# A nanobody against tRNA 2-thiouridine synthesizing protein B

The surface covered by this nanobody consisted of a helix near the target's C-terminus, neighboring strands and the N-terminal tip. The target was tRNA 2-thiouridine synthesizing protein B from Pseudoalteromonas xiamenensis.

Target sequence: MMNTLYIFTSAELKSHQLAMLTENDSVLLTQDASYCVSRFVDLKGDKYLLDSCAQARDVKAPAPFKMVTDEEFVALVLSHKTNITW

Starting nanobody: QVQLQESGGGLVQAGDSLRLSCAASGRTSSLSIMGWFRQAPGKEREFVAGINLRSGITHYADFVKGRFTISRDNVKNTVYLQMNSLKPEDTAVYYCAATEMRRIRGGSRFTTYWGQGTQVTVSS

Folding the sequences together gives this model.
Amino acid sequence: MMNTLYIFTSAELKSHQLAMLTENDSVLLTQDASYCVSRFVDLKGDKYLLDSCAQARDVKAPAPFKMVTDEEFVALVLSHKTNITW
Amino acid sequence: QVQLQESGGGLVQAGDSLRLSCAASGRTSSLSIMGWFRQAPGKEREFVAGINLRSGITHYADFVKGRFTISRDNVKNTVYLQMNSLKPEDTAVYYCAATEMRRIRGGSRFTTYWGQGTQVTVSS
């Protein structure tokens, strides 16, 4: 079971938020955080981009990001021990 | 292949309770998540409640406000939605959904199966 799902909603990223990521954590980019995919490419953890937010912003997901639907977002929430929205 | 069969819908009065059931059949051992969505006429389908079949962790939409409870019976491959204090606004078709999650390189792959829905109608 994965430990923490970090849900980012804005482009204002703090370095301690990025430094806390481990291989057992996941990142989901939503809203304006969709513009920040490049900041996460080389960080630890599984990386997801909410499809509706990416489409609205004309953002394309680079490897290693995976696109997720709203239903798959619910599945991510339920598959982690903890989730934190920033 | 997974098939989902909902039951328990019907016509009730405001304030009443109903219990919905969703039985999964087929290749159910790969399912990780089961839950409920609903769709009222002229509205988009919305999440109601979900449960992780292994951990038992649950999540509810904000509008539920403690009125609904999701539970599971892993022996029967069935999830239940206990709906209490029903309001006319809860009138909708309720759909069961089940999700496989598979870990692959750098993340997870998802497959979602849907039931055909069960009508819940709450009159004032």
């Amino acid at each position: 079971m994965m430990n923490t799902l970090y849900i980012f909603t804005s482009a204002e990223l703090k370095s301690h938020q990025l430094a806390m990521l481990t291989e057992n954590d996941s990142v989901l980019l939503t809203q304006d955080a969709s513009y920040c995919v490049s900041r996460f490419v080389d960080l630890k953890g599984d990386k997801y981009l909410l499809d509706s937010c990416a489409q609205a912003r004309d953002v394309k997901a680079p490897a290693p990001f995976k696109m997720v639907t709203d239903e798959e977002f619910v599945a991510l929430v339920l598959s982690h021990k903890t989730n934190i929205t920033w | 292949q997974v098939q989902l069969q909902e039951s328990g819908g019907g016509l009730v009065q405001a304030g009443d309770s109903l219990r919905l059931s969703c039985a999964a059949s087929g290749r159910t051992s790969s399912l990780s998540i089961m839950g409920w969505f609903r769709q009222a006429p002229g509205k988009e389908r919305e999440f109601v409640a979900g449960i992780n079949l292994r951990s038992g962790i649950t999540h509810y939409a904000d509008f539920v406000k403690g009125r609904f409870t999701i539970s599971r019976d892993n022996v029967k491959n069935t999830v239940y939605l206990q709906m209490n204090s029903l309001k006319p606004e809860d009138t909708a078709v309720y759909y069961c959904a089940a999700t496989e999650m598979r870990r692959i390189r750098g993340g997870s792959r998802f497959t979602t199966y849907w039931g055909q829905g069960t009508q819940v109608t709450v009159s004032s």

Numbering is sequential along each chain, with no antibody scheme. The target's helix presented Glu71 through Ser79, and its strands supplied Asp46, Tyr48 and Lys66. The binder met them with its three CDR loops and part of its framework.

All structures and outcomes here were computed, not measured. Every mutation was in the binder, and each mutant was compared with the baseline, the best design up to that point.

## p.Ser108Tyr and p.Phe110Tyr

In CDR3, Ser108 made a backbone hydrogen bond to target Tyr48, while Phe110 rested against Glu72, Ala75 and Leu76. The calculation disfavored the double mutant. It could not be placed reliably on the target, and either tyrosine might have been responsible.

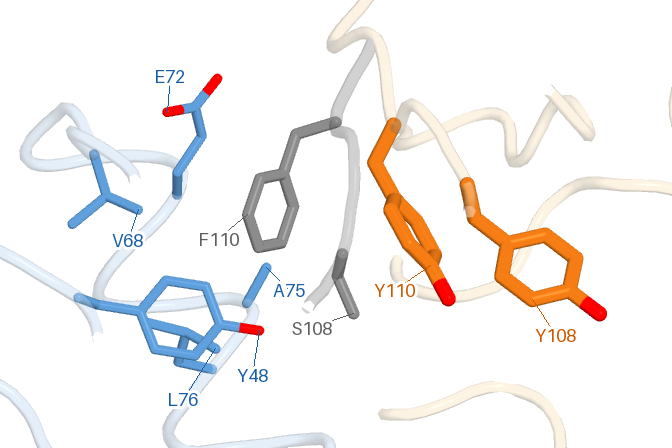
p.Ser108Tyr and p.Phe110Tyr overlaid on the baseline pose near Tyr48, Glu72 and Leu76, with old side chains gray, new ones orange and target residues blue. Each close-up shows one of several predicted models, with close polar atoms joined by dashes; the text follows the consensus of the predictions, so the two can differ.

## p.Ile51Val and p.Arg105Gly

Ile51 in CDR2 grazed target Leu78, and Arg105 in CDR3 grazed Lys66. Together the mutations were predicted to be harmless, without improving on the baseline. Val51 kept its faint contact and Gly105 had no lasting one, suggesting that neither original side chain contributed much.

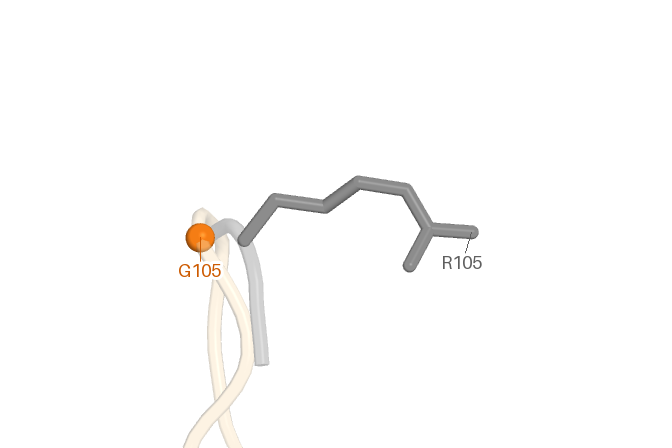
p.Arg105Gly, with no target residue close enough to draw.

## p.Ile33Phe

Ile33 in CDR1 lay against Ala75 and Leu78 of the target helix. With phenylalanine there, the nanobody was predicted to bind more weakly. No dependable pose emerged, perhaps because a rigid ring was too large for the space isoleucine filled.

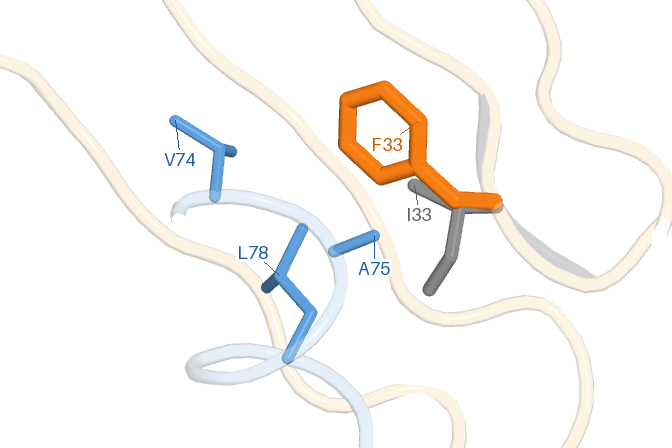
p.Ile33Phe overlaid on the baseline pose beside target Val74, Ala75 and Leu78.

## p.Gly106Glu

Gly106 in CDR3 brushed target Asp46 and Lys66. Glutamate left the computed outcome about the same, so the baseline stood. Glu106 only skimmed target Pro64 and formed no salt bridge, although binder Ser108 gained a backbone hydrogen bond to Lys66.

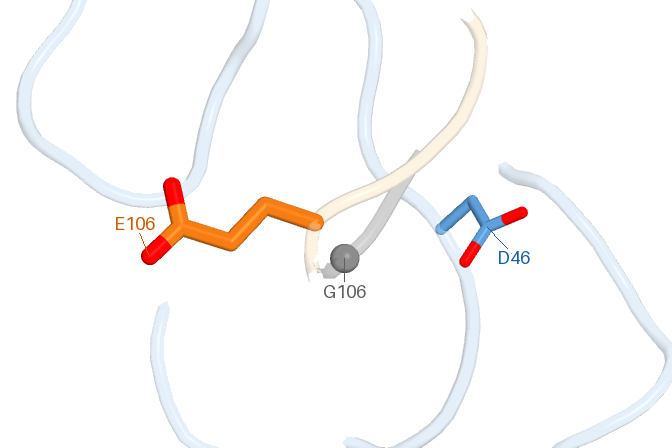
p.Gly106Glu with target Asp46.

## p.Glu100Arg

Glu100 in CDR3 had no persistent contact with the target. Reversing its charge was computed to be favorable, and the mutant became the baseline. Arg100 had no persistent contact either, so direct interactions did not explain the gain. A longer-range attraction to the target's acidic residues was one possibility.

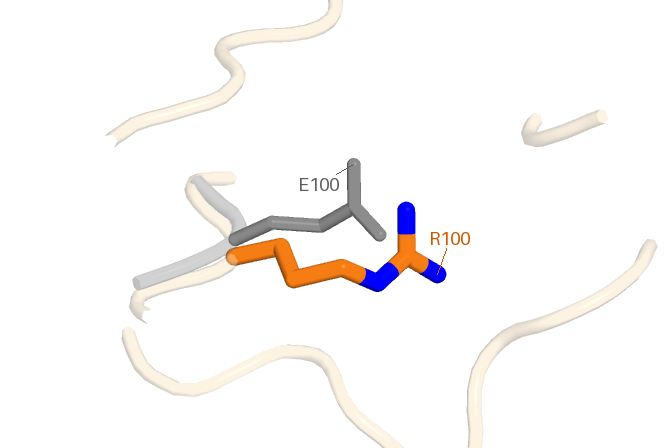
p.Glu100Arg, with no target residue within drawing range.

## p.Ile33Tyr and p.Arg105Gln

Ile33 still sat against target Ala75 and Leu78, and Arg105 lightly touched Lys66. This pair was strongly disfavored by the calculation, and its pose was uncertain. Since Arg105 had seemed dispensable and phenylalanine at 33 had been unfavorable alone, the tyrosine ring was the likelier cause.

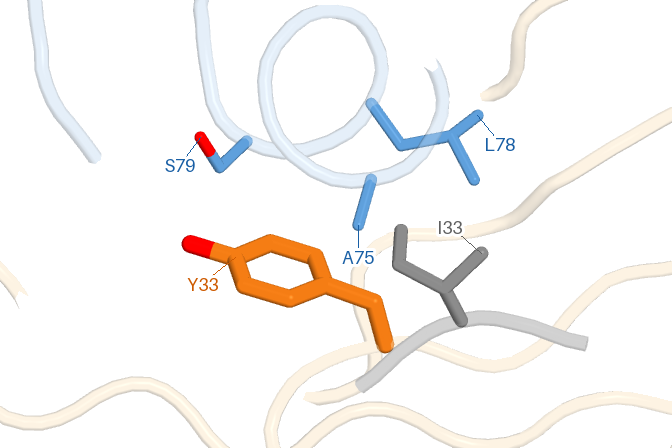
p.Ile33Tyr near target Ala75, Leu78 and Ser79.

## p.Phe110Pro

In this baseline, Phe110 contacted target Tyr48 as well as Glu72, Ala75 and Leu76. Proline was predicted to be very harmful, and no trustworthy complex was found. It removed a broad hydrophobic surface and constrained the backbone, either of which could have unseated CDR3.

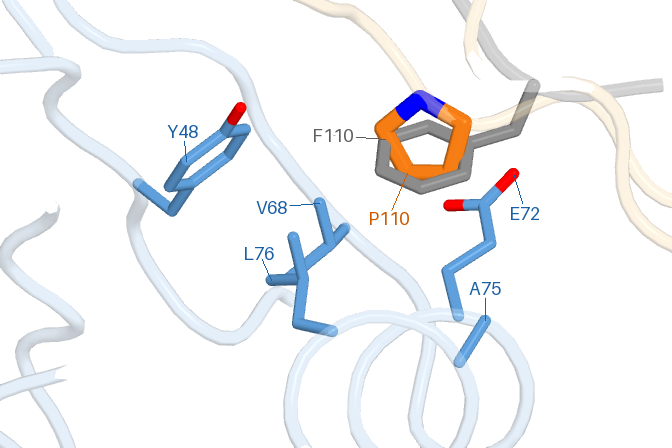
p.Phe110Pro among target Tyr48, Val68, Glu72, Ala75 and Leu76.

## p.Ser108Leu

Ser108 reached target Tyr48 through a backbone hydrogen bond. The calculation favored leucine, which joined Arg100 in the baseline. Leu108 preserved that bond, and the salt bridge from framework Arg45 to target Glu71, present in the starting design, reappeared. The serine hydroxyl was evidently unnecessary, though the contacts did not show why leucine did better.

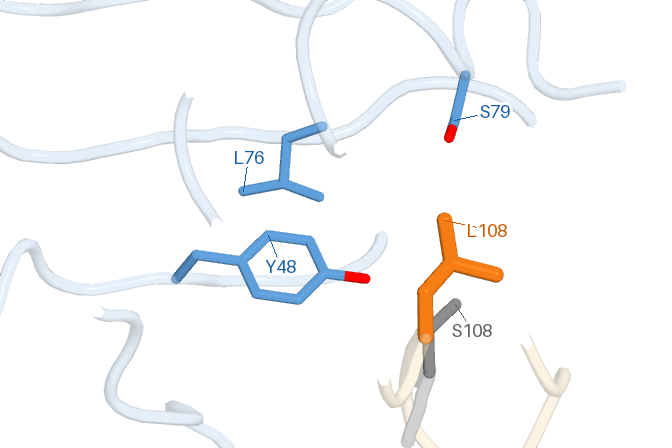
p.Ser108Leu beside target Tyr48, Leu76 and Ser79.

## p.Asn52Ser

Asn52 in CDR2 hydrogen-bonded to the backbone of target Leu78. The serine mutant was predicted to bind much more weakly. Ser52 merely grazed Leu78, probably being too short to make the bond. Backbone carbonyls near the end of a helix often lack partners, and an asparagine amide can supply one.

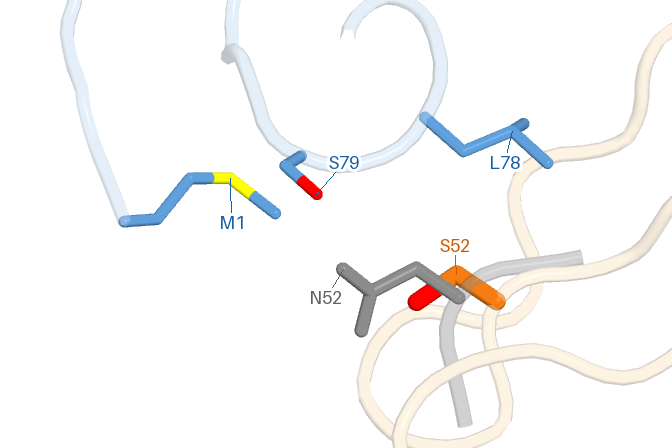
p.Asn52Ser with target Met1, Leu78 and Ser79.

## p.Ile57Phe and p.Phe110Tyr

Ile57 in CDR2 leaned on target Met1, and Phe110 covered Glu72, Ala75 and Leu76. The combination was computed to be highly unfavorable and yielded no reliable pose. Tyr110 had now appeared in both this mutant and the first, hinting that its hydroxyl fitted poorly, but it was never tested alone.

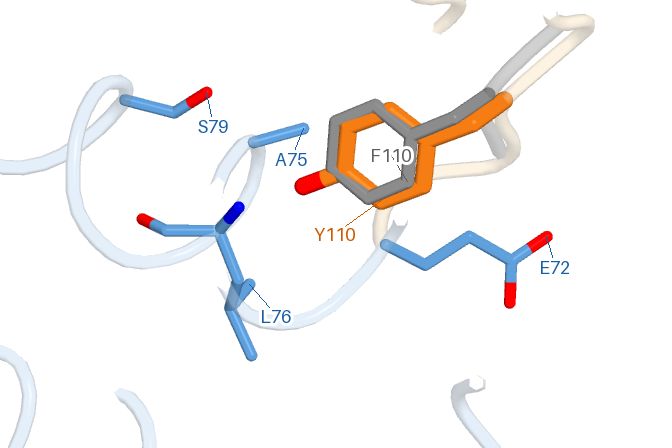
p.Phe110Tyr facing target Glu72, Ala75, Leu76 and Ser79.

## p.Ser55Tyr and p.Gly107Ala

Ser55 in CDR2 had only a glancing contact with target Met1, as did Gly107 in CDR3 with Asp46, Tyr48 and Lys66. The mutant was predicted to bind more tightly, and both mutations were carried forward.

Tyr55 settled against Met1, while Ala107 made no consistent contact. Binder Thr99 and Met101 gained packing against Ala75, and Phe110 against Lys66, but Leu108 lost its bond to Tyr48. Aromatic rings pair well with methionine, which offered a plausible reason, though the credit could not be divided.

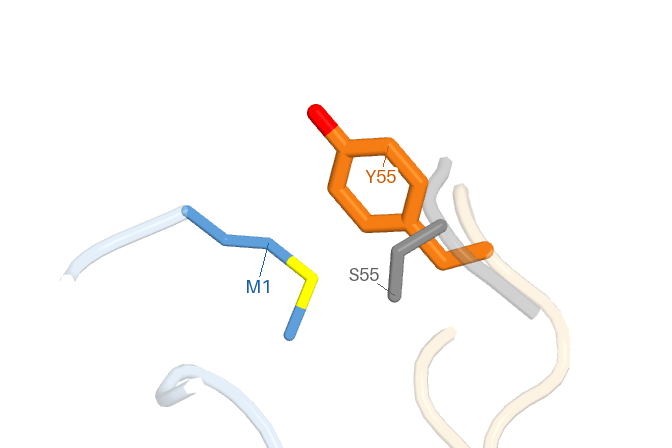
p.Ser55Tyr with target Met1.

## p.Gly106Ala

Gly106 now brushed only target Asp46. Alanine was disfavored by the calculation and had no sustained contact. Glutamate had been tolerated here, so a strict need for glycine seemed unlikely. The intervening mutations may have left the loop less accommodating, but the contacts gave no clear answer.

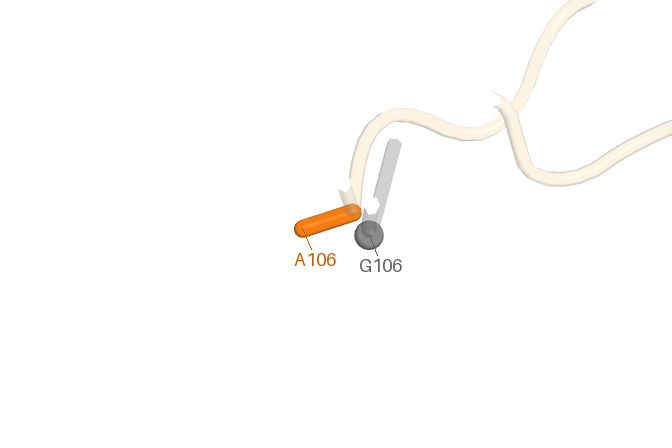
p.Gly106Ala, with no target residue near enough to show.

## p.Tyr55Lys and p.Phe110Ile

Tyr55 lay against target Met1, and Phe110 spanned Tyr48, Lys66, Val68, Glu72 and Leu76. Replacing both rings was predicted to be severely harmful. The mutant could not be positioned with confidence, and lost packing at either site could have accounted for that.

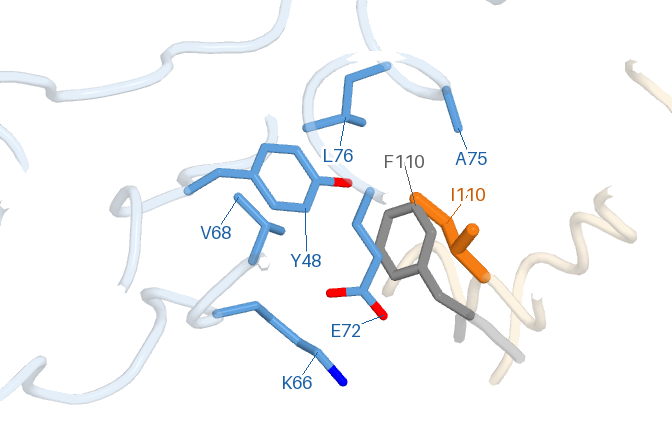
p.Phe110Ile surrounded by target Tyr48, Lys66, Val68, Glu72, Ala75 and Leu76.

## p.Thr58Trp and p.Arg103Ser

Thr58 in CDR2 skimmed target Leu78, whereas Arg103 in CDR3 formed a salt bridge with Asp46. The calculation heavily disfavored this mutant. Trp58 remained peripheral despite its size, and Ser103 lost steady contact with the target. The missing salt bridge was the simplest explanation, although the tryptophan could also have contributed.

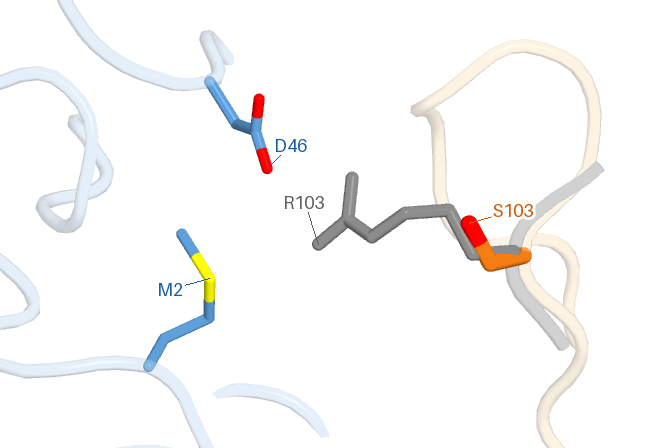
p.Arg103Ser near target Met2 and Asp46.

## p.Met101Val and p.Arg109Glu

In CDR3, Met101 rested on target Ala75 and Ser79, and Arg109 had no stable partner on the target. These mutations were predicted to be helpful together, and both entered the baseline.

Val101 only grazed Ser79, but Glu109 formed a salt bridge with Lys66. Binder Ala107 now nestled against Tyr48 and Lys66, and Leu108 recovered its bond to Tyr48, while the Thr99 contact with Ala75 and the Phe110 contact with Lys66 disappeared. The new charge pair may have drawn the loop onto the strands, though neither mutation was tested separately.

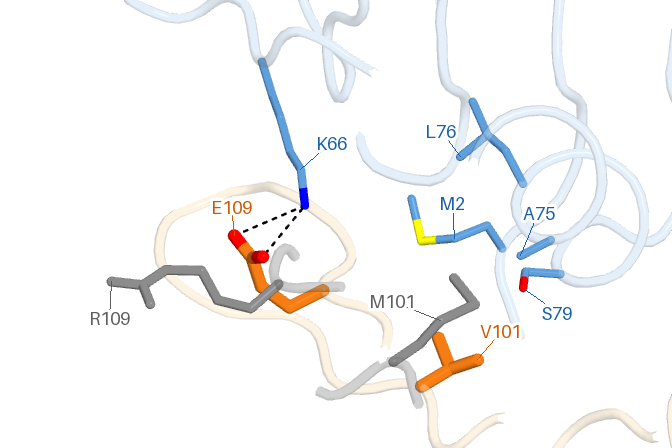
p.Met101Val and p.Arg109Glu with target Met2, Lys66, Ala75, Leu76 and Ser79.

## p.Tyr55Phe and p.Phe110Leu

Tyr55 contacted target Met1, and Phe110 lay across Glu72, Ala75 and Leu76. Much weaker binding was predicted for this mutant. Phe55 still met Met1, but Leu110 no longer reached Leu76, and binder Ala107 lost its contact with Lys66. That pattern pointed toward the smaller residue at 110, without clearing the change at 55.

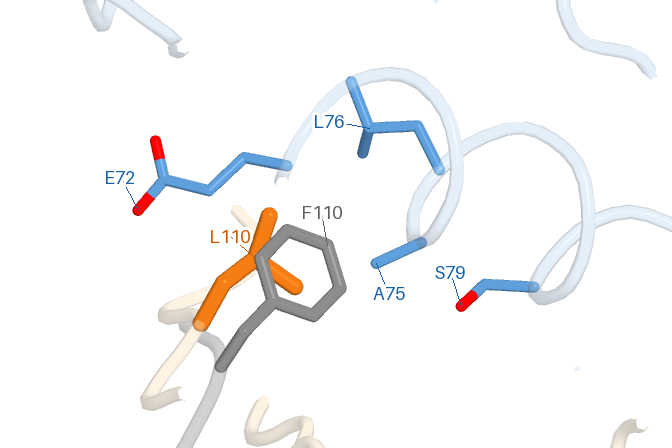
p.Phe110Leu beside target Glu72, Ala75, Leu76 and Ser79.

## The final design

The best design carried p.Ser55Tyr, p.Glu100Arg, p.Met101Val, p.Gly107Ala, p.Ser108Leu and p.Arg109Glu. The calculation favored it over the start by a wide margin and modelled its interface with confidence.

Final nanobody: QVQLQESGGGLVQAGDSLRLSCAASGRTSSLSIMGWFRQAPGKEREFVAGINLRYGITHYADFVKGRFTISRDNVKNTVYLQMNSLKPEDTAVYYCAATRVRRIRGALEFTTYWGQGTQVTVSS

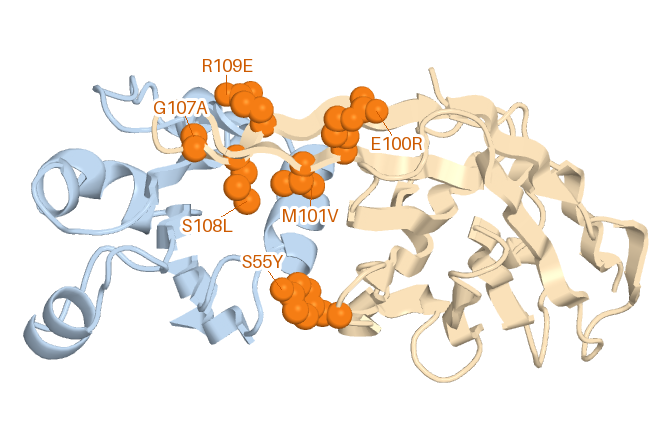
The final complex, with the target pale blue, the binder pale orange and side chains that differ from the start shown as orange spheres.

## What the target wants from a binder

The predictions favored close hydrophobic coverage of the target helix, with binder Ile33 against Ala75 and Leu78, and Phe110 across Glu72, Ala75 and Leu76. At the helix end, they favored Asn52 bonding to the Leu78 backbone. Binder Phe37, Arg45, Phe47, His59 and Trp114 also contacted the helix but were never varied.

Along the strands, the favored designs offered complementary charges: binder Arg103 for Asp46 and Glu109 for Lys66, with the Leu108 backbone bonding to Tyr48 and Lys66. Tyr55 covered target Met1. Support for positions 55, 103 and 109 came only from paired mutations, while the benefits of Arg100 and Leu108 were isolated but not well explained.

The predictions argued against an aromatic ring at binder position 33, shortening Asn52 to serine and, in the later loop, alanine at 106. Every mutant that replaced Phe110 was disfavored, though only proline was tried alone.